Side-chain replacements in a nanobody directed at a STAS domain protein

The target was a STAS domain-containing protein from Desulfobacterales, and the sequence used may represent a single domain of it. The site lay mostly on its helices, and the binder was a nanobody (VHH) of 114 residues. All structures and changes in binding described here were predicted by a computational model, and none was observed experimentally.

Target sequence: MAKARKNPSKKVIKPGQEIISSRADNLRKALYKTSEEGVKDLFLDFAEVKTVDPVGLAVIIAAHNTLKNAGGKLTLINVSDEFFNLFRTMQLDRHVELQQIAKTPSR

Starting nanobody sequence: QVQLVETGGGLVQPGGSLRLSCTASGFISKDDPETWYRQAPGKQRELVAVIVPGIGLKNYTDSVRGRFTISRDNTKNMVYLQMNSLKPEDTAVYYCNVGFRLSWGQGTQVTVSS

Modelled complex:
């Protein structure tokens, strides 16, 4: 019944399938809450993400800046090849750590 | 602490133009996104435009795309929203924000009326 509490300095957020303008307020509030909780290692899990629009990217960058200024770090995990290439083209990888999904042979 | 002051609103006829300014004081990362929102009477605040300095990202909500332009003057720490071809549905209080902070300035009223 009782669930073991995770290390409060580390947290994983799963944003769902869409990181877009219509969902930006909820994501922003969740990211702000992690800053208030003293989270230092924040992971944003891209495993189910299908769509990211420019507003969603801006929220991710704002979270990175907030965590960096507080001595923490934002890491994007399970990033698909498509999103990895997009984010490198935008030079997001120079600011935020990206970790790709382990590659699986196509077939 | 960051303090934001919006200016440049006013009364304008349809088809007219206005330029809004956002003055920010305090520490702001050069890579922080900067945004404009608007809130019409009886409606929720909605995002209008975003700029992320340093990576060249700009984007707009569909209803203003092609008519509004967001820009930043890094030397003055100012953000602008150039609004052209204004329509009555653009009538709202306009707010700027930096870094998606949860606090808001007073905003500036834009009224488009024939």
């Amino acid at each position: 019944m009782a669930k073991a509490r995770k290390n409060p300095s580390k947290k994983v957020i799963k944003p769902g399938q869409e990181i877009i303008s219509s969902r930006a307020d909820n994501l922003r509030k969740a990211l702000y809450k992690t800053s208030e909780e003293g989270v230092k290692d924040l992971f944003l899990d891209f495993a189910e993400v299908k769509t990211v629009d420019p507003v969603g990217l801006a929220v991710i960058i704002a979270a990175h800046n907030t965590l960096k200024n507080a001595g923490g770090k934002l890491t994007l995990i399970n990033v698909s090849d498509e999103f990895f290439n997009l984010f490198r083209t935008m030079q997001l990888d120079r600011h935020v750590e990206l970790q790709q999904i382990a590659k699986t042979p196509s077939r | 602490q960051v303090q934001l002051v919006e200016t440049g609103g006013g009364l304008v006829q349809p088809g007219g133009s206005l330029r809004l300014s956002c003055t920010a004081s305090g520490f702001i990362s050069k890579d922080d996104p900067e945004t404009w929102y608007r809130q019409a009477p009886g409606k929720q605040r909605e995002l209008v435009a975003v700029i992320v300095p340093g990576i060249g990202l700009k984007n707009y909500t569909d209803s203003v795309r092609g008519r509004f332009t967001i820009s930043r003057d890094n030397t003055k720490n100012m953000v602008y929203l150039q609004m052209n071809s204004l329509k009555p549905e653009d009538t709202a209080v306009y707010y700027c924000n930096v870094g998606f902070r949860l606090s808001w300035g007073q905003g500036t009223q834009v009224t488009v009326s024939s």

Residues are numbered sequentially along each chain, without an antibody numbering scheme. The site centred on a largely nonpolar stretch of the target from P54 to A62, bordered by R28, N65 and the segment from M90 to H95. Each mutant was made from the best design so far, called the template, and was compared with it.

The first mutant carried G99N in CDR3, where the glycine only grazed target A62. It ranked better and became the template. The asparagine packed against A62 and hydrogen-bonded to target N65, while the backbone of binder D31 gained a bond to N65 as well. Binder D32 and V52 lost some packing, but a small amide able to pair with the target's amide probably outweighed this.

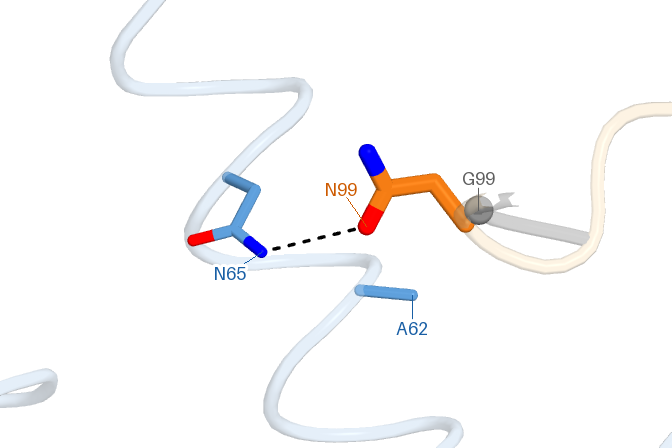
G99N beside target A62 and N65, with the old side chain in gray, the new one in orange and target residues in blue. Dashes in these pictures mark polar contacts in a single prediction; the text counts only contacts that most of the models share.

D32N+P33L+L57S altered CDR1 and CDR2 together. Binder D32 had hydrogen-bonded to target N65, P33 had rested on target A58, I61 and A62, and binder L57 had lain against the target's P54 and L57. The mutant ranked far worse, and no reliable binding arrangement emerged. It removed a charge, a rigid ring and a nonpolar side chain at once, so no single cause could be assigned.

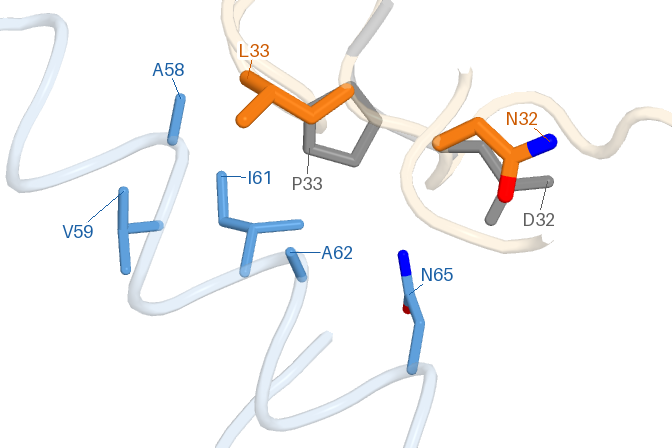
P33L and D32N, laid onto the template's pose, near target A58, V59, I61, A62 and N65.

In G54N+N59H+L102H, the original residues had touched target R94 (faintly), P54 and Y32, respectively. The ranking was essentially unchanged, and the template was kept. Binder N54 reached target H95, H59 covered P54 and V55, and H102 stayed on Y32. Binder V52 and I55 gained packing too, but D31 left H95 and N99 lost its bond to N65, so gains and losses may have cancelled.

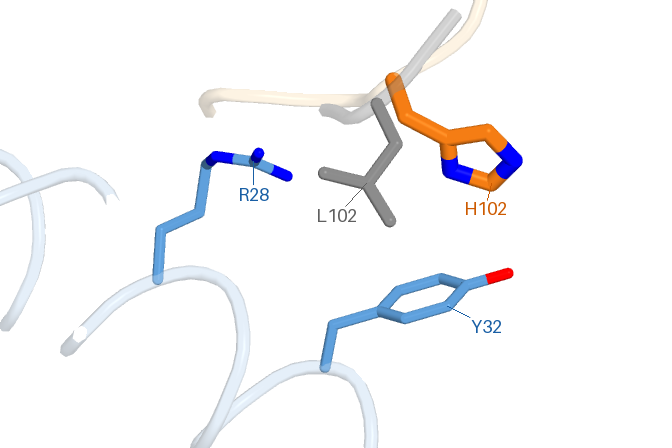
L102H with target R28 and Y32.

F100L replaced a CDR3 ring that lay across target R28, V55, A58, V59 and A62, its backbone bonded to R28. This was expected to hurt severely. The model could not place the mutant with confidence, perhaps because leucine lacks the broad, flat face with which phenylalanine covered this patch.

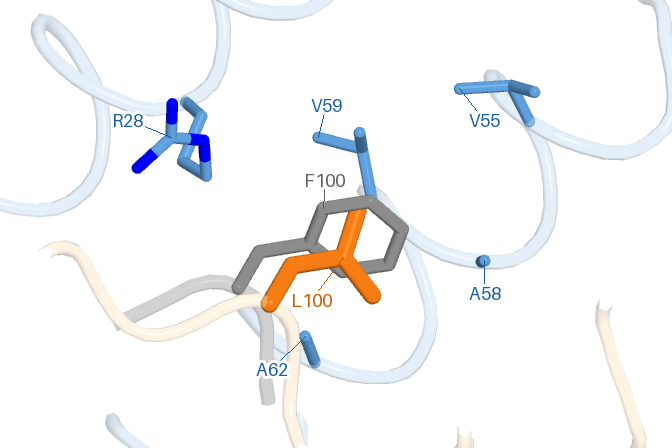
F100L with target R28, V55, A58, V59 and A62.

N99I exchanged the asparagine that packed on target A62 and bonded to N65 for a nonpolar residue. The mutant ranked far below the template and had no dependable pose. Since glycine had been tolerated here, the missing bond seemed an incomplete explanation, and the branched side chain may also have crowded the helix or strained the loop.

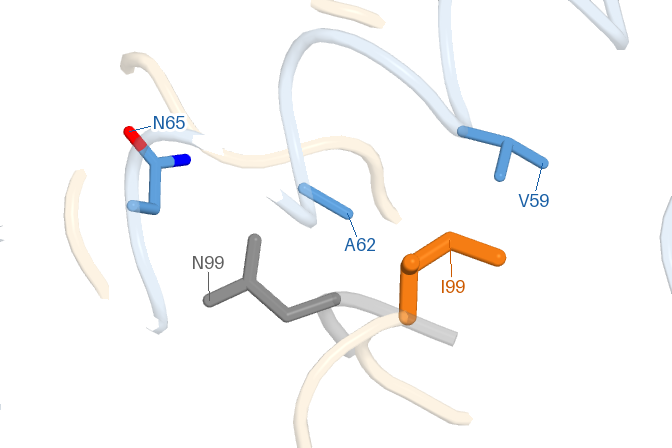
N99I, laid onto the template's pose, near target V59, A62 and N65.

R101G removed a CDR3 side chain that had only brushed target R28. The replacement was expected to help and was carried forward. Contacts were unchanged and did not explain the gain, although removing a positive charge near R28, or freeing the backbone beside F100, could have contributed.

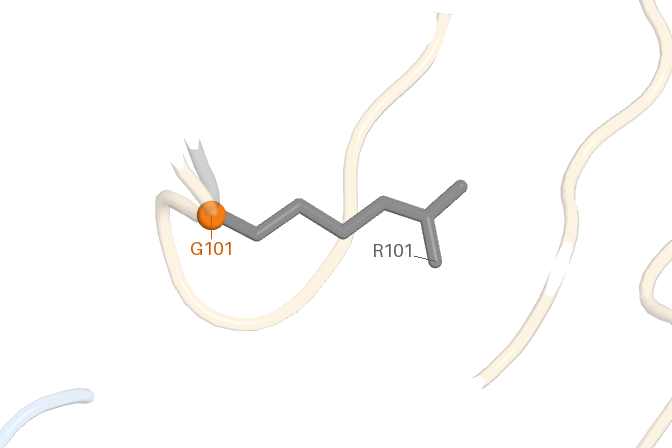
R101G, with no target residue close enough to be drawn.

The next mutant was D32Y+P33E+I55M. Binder D32 had bonded to target N65, P33 had packed on A58, I61 and A62, and I55 had lightly touched target L57, I61, M90, Q91 and H95. It ranked much worse, with no trustworthy pose. A charge at position 33 would plausibly suit that nonpolar surface poorly, but the three effects could not be separated.

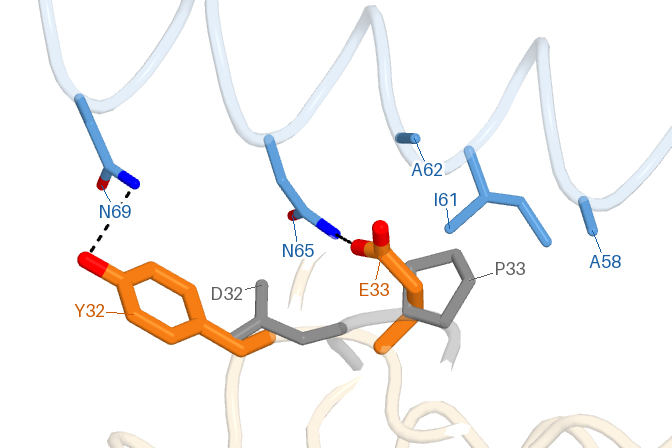
P33E and D32Y near target A58, I61, A62, N65 and N69.

V50I added a carbon to a CDR2 residue in marginal contact with target V55 and A58. It ranked worse, even though the isoleucine now packed against both. The extra contact may have come at the cost of crowding in a space that valine already fitted.

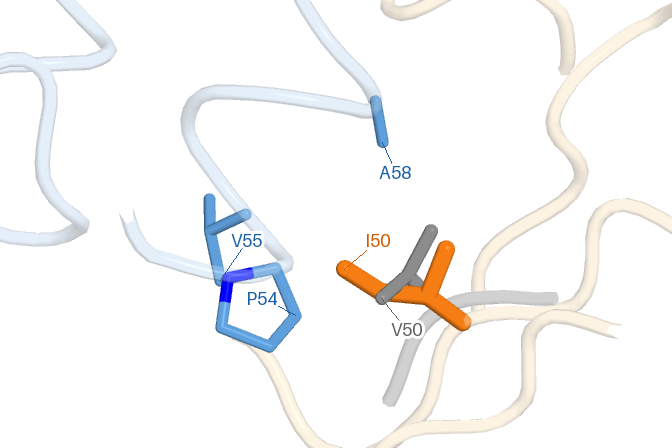
V50I with target P54, V55 and A58.

P33M+V52I+N99W enlarged a residue in each CDR. The proline had sat on target A58, I61 and A62, the valine had skimmed A58 and I61, and the asparagine had contacted A62 and N65. The combination was expected to hurt greatly, and no convincing complex was obtained. The added bulk may have kept the loops from seating on the helix.

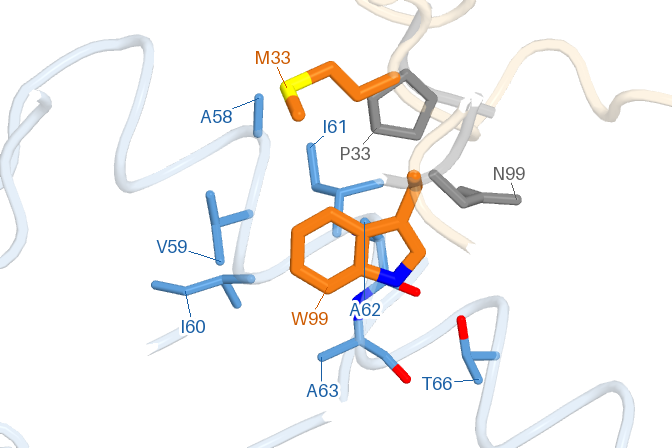
N99W and P33M, laid onto the template's pose, near target A58, V59, I60, I61, A62, A63 and T66.

D31I changed a CDR1 aspartate that packed on target H95 and bonded to N65 through its backbone. This mutant ranked better and became the new template. The isoleucine kept both interactions and also reached target I61, against which binder I55 now packed as well. A nonpolar side chain probably suited I61 better than a carboxylate, while the backbone bond required no particular side-chain chemistry.

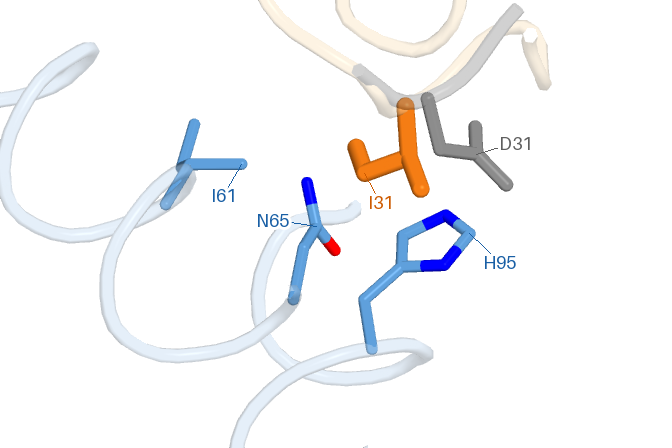
D31I with target I61, N65 and H95.

D32S shortened the neighbouring residue, which hydrogen-bonded to target N65. The ranking fell sharply. Serine scarcely reached N65, and binder I31 lost its backbone bond to that residue too. New bonds from binder N99 to target T66 and the A62 backbone did not compensate, nor did V52 packing on I61. The aspartate therefore seemed to hold CDR1 in position against N65.

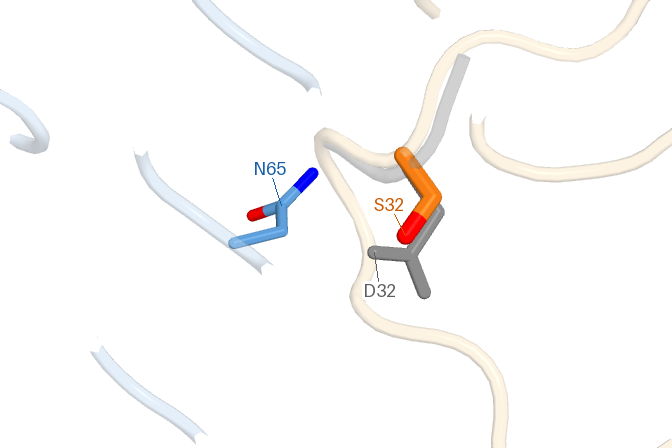
D32S with target N65.

I31D+I55L+N99G restored two starting residues and changed a third. Binder I31 had contacted target I61, H95 and N65, and I55 had packed on I61. N99 had contacted A62 and N65, with a backbone bond to target Y32. The mutant ranked far worse and could not be positioned reliably. Undoing two earlier gains was a likely cause, leaving the effect of I55L unknown.

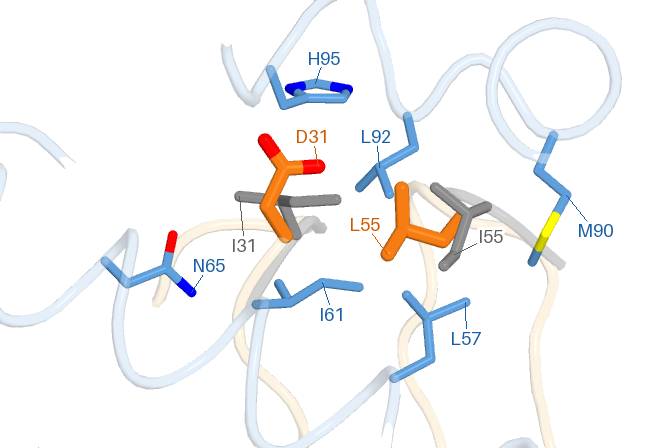
I55L and I31D, laid onto the template's pose, near target L57, I61, N65, M90, L92 and H95.

F100L was then made on the current template, where the ring packed on target R28, A58, V59 and A62. Again it ranked far worse. This time a pose was found, in which leucine touched the same residues and its backbone bonded to target R28 and Y32. However, binder I55 lost its packing on I61, and binder L57 parted from target L57. The smaller side chain may have shifted the nanobody and loosened CDR2.

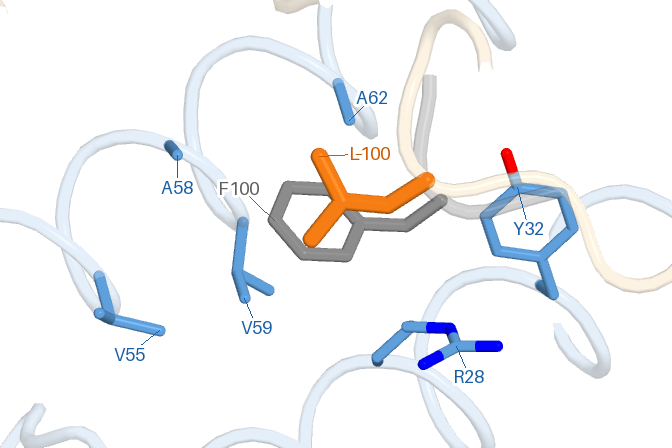
F100L with target R28, Y32, V55, A58, V59 and A62.

L102P replaced a CDR3 leucine that by now made only glancing contact with target R28. It was expected neither to help nor to hurt, and was not retained at this stage. The proline had no lasting contact with the target, consistent with a peripheral position.

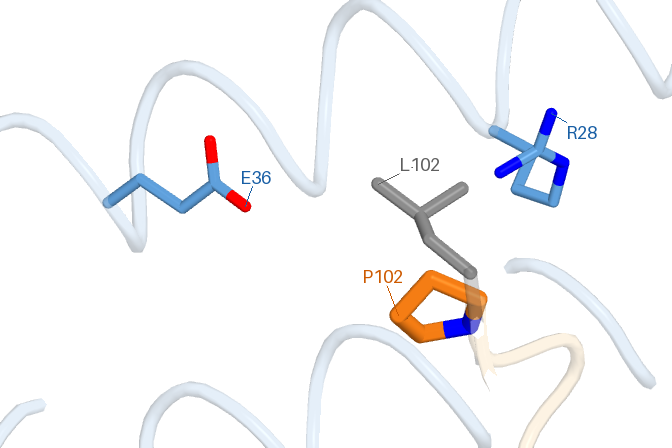
L102P with target R28 and E36.

F100Y added a hydroxyl to the ring lying on target R28, A58, V59 and A62. A large drop in rank followed. Tyrosine kept its other partners but lost A62 and made no new hydrogen bond. The hydroxyl probably found neither room nor a polar partner, so being aromatic was not enough.

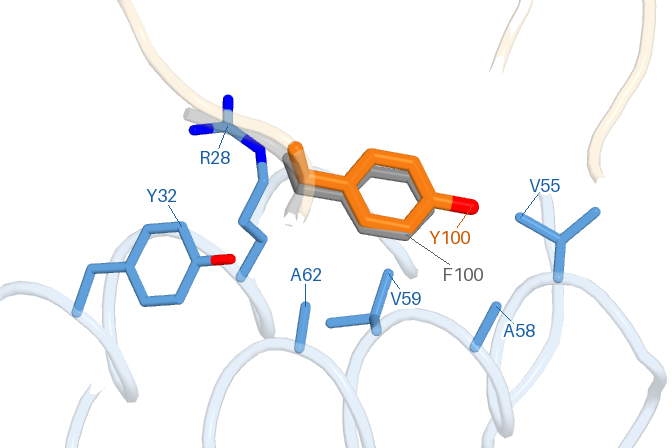
F100Y with target R28, Y32, V55, A58, V59 and A62.

F100M offered the same patch of target R28, A58, V59 and A62 a flexible chain in place of the ring. It was expected to hurt, though less than leucine or tyrosine. Methionine preserved these contacts and gained a backbone bond to R28. It could perhaps adapt to the surface without filling it as well as phenylalanine.

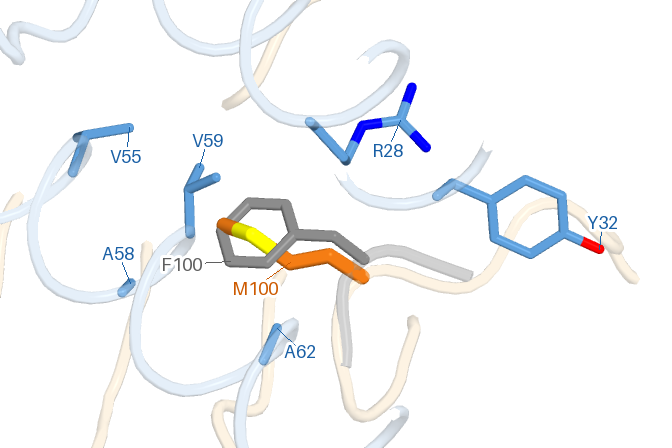
F100M with target R28, Y32, V55, A58, V59 and A62.

E34V+G54A+L102P involved CDR1 and CDR2 residues with no persistent target contact, together with the leucine that grazed target R28. The mutant ranked better, and all three replacements entered the template. Binder A54 just touched target H95, whereas V34 and P102 stayed clear, so contacts explained little. Because L102P alone had been neutral, the gain presumably involved one or both of the others, possibly through effects on loop shape.

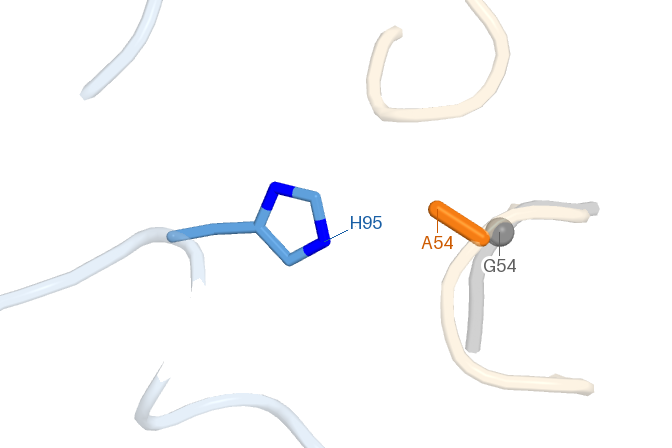
G54A with target H95.

P33M was next examined alone, replacing the proline on target A58, I61 and A62. It ranked far worse and yielded no credible pose. Proline probably both fitted the shallow surface and stiffened CDR1. Its loss might also have sufficed to explain the earlier mutants containing leucine, glutamate or methionine here.

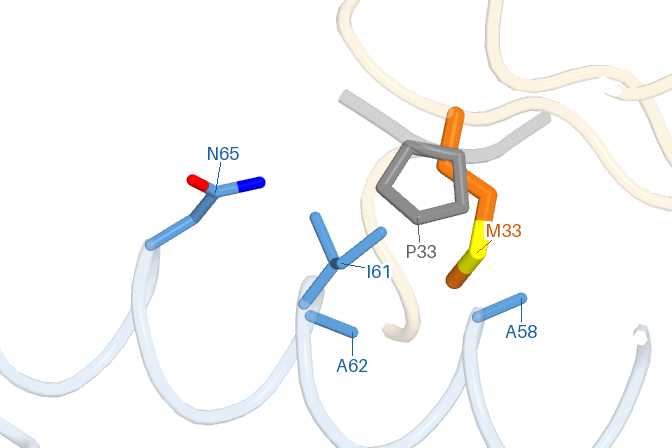
P33M, laid onto the template's pose, near target A58, I61, A62 and N65.

I31Y+V50F+A54H introduced three aromatic rings. Binder I31 had contacted target I61, H95 and N65, V50 had skimmed V55 and A58, and A54 had just reached H95. The set was expected to hurt considerably. Binder F50 packed on target P54, V55 and A58, and H54 packed on I61 and H95 and bonded to the latter. Although binder V52 also gained I61, both Y31 and I55 lost it. The rings may have displaced better-fitting contacts, but none could be blamed individually.

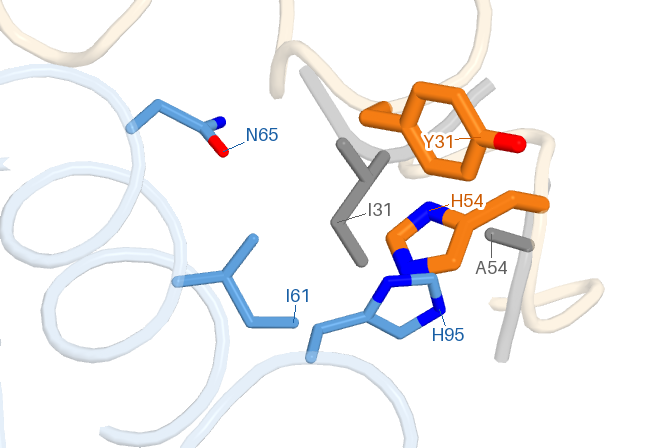
I31Y and A54H with target I61, N65 and H95.

The best design overall was D31I+E34V+G54A+G99N+R101G+L102P. It ranked far better than the starting nanobody, and its interface was predicted with confidence.

Final nanobody sequence: QVQLVETGGGLVQPGGSLRLSCTASGFISKIDPVTWYRQAPGKQRELVAVIVPAIGLKNYTDSVRGRFTISRDNTKNMVYLQMNSLKPEDTAVYYCNVNFGPSWGQGTQVTVSS

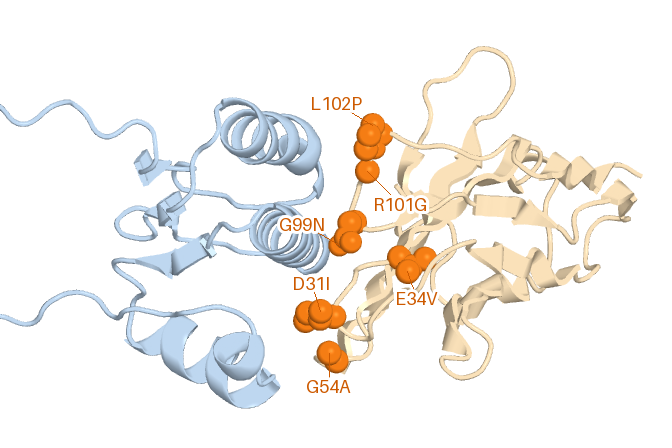
The final complex, with the target in pale blue, the binder in pale orange and side chains differing from the start as orange spheres.

Taken together, the predictions favored a close nonpolar fit to the target helix, with hydrogen bonds at N65. Binder position 100 called for phenylalanine over target R28, A58, V59 and A62, and position 33 for proline over A58, I61 and A62. Target N65 was best served by aspartate at 32, asparagine at 99 and the backbone of residue 31, where isoleucine also covered I61 and H95. Binder I55 on target I61, M90 and L92, together with binder L47, L57 and N59 around target P54, V55 and L57, completed the interface, although none of these was varied alone. Glycine was preferred to arginine at 101, and position 102 was permissive. The predictions disfavored leucine, methionine or tyrosine at 100, a long chain at 33, serine at 32, isoleucine at 99 and extra bulk at 50, even where the replacement added contacts.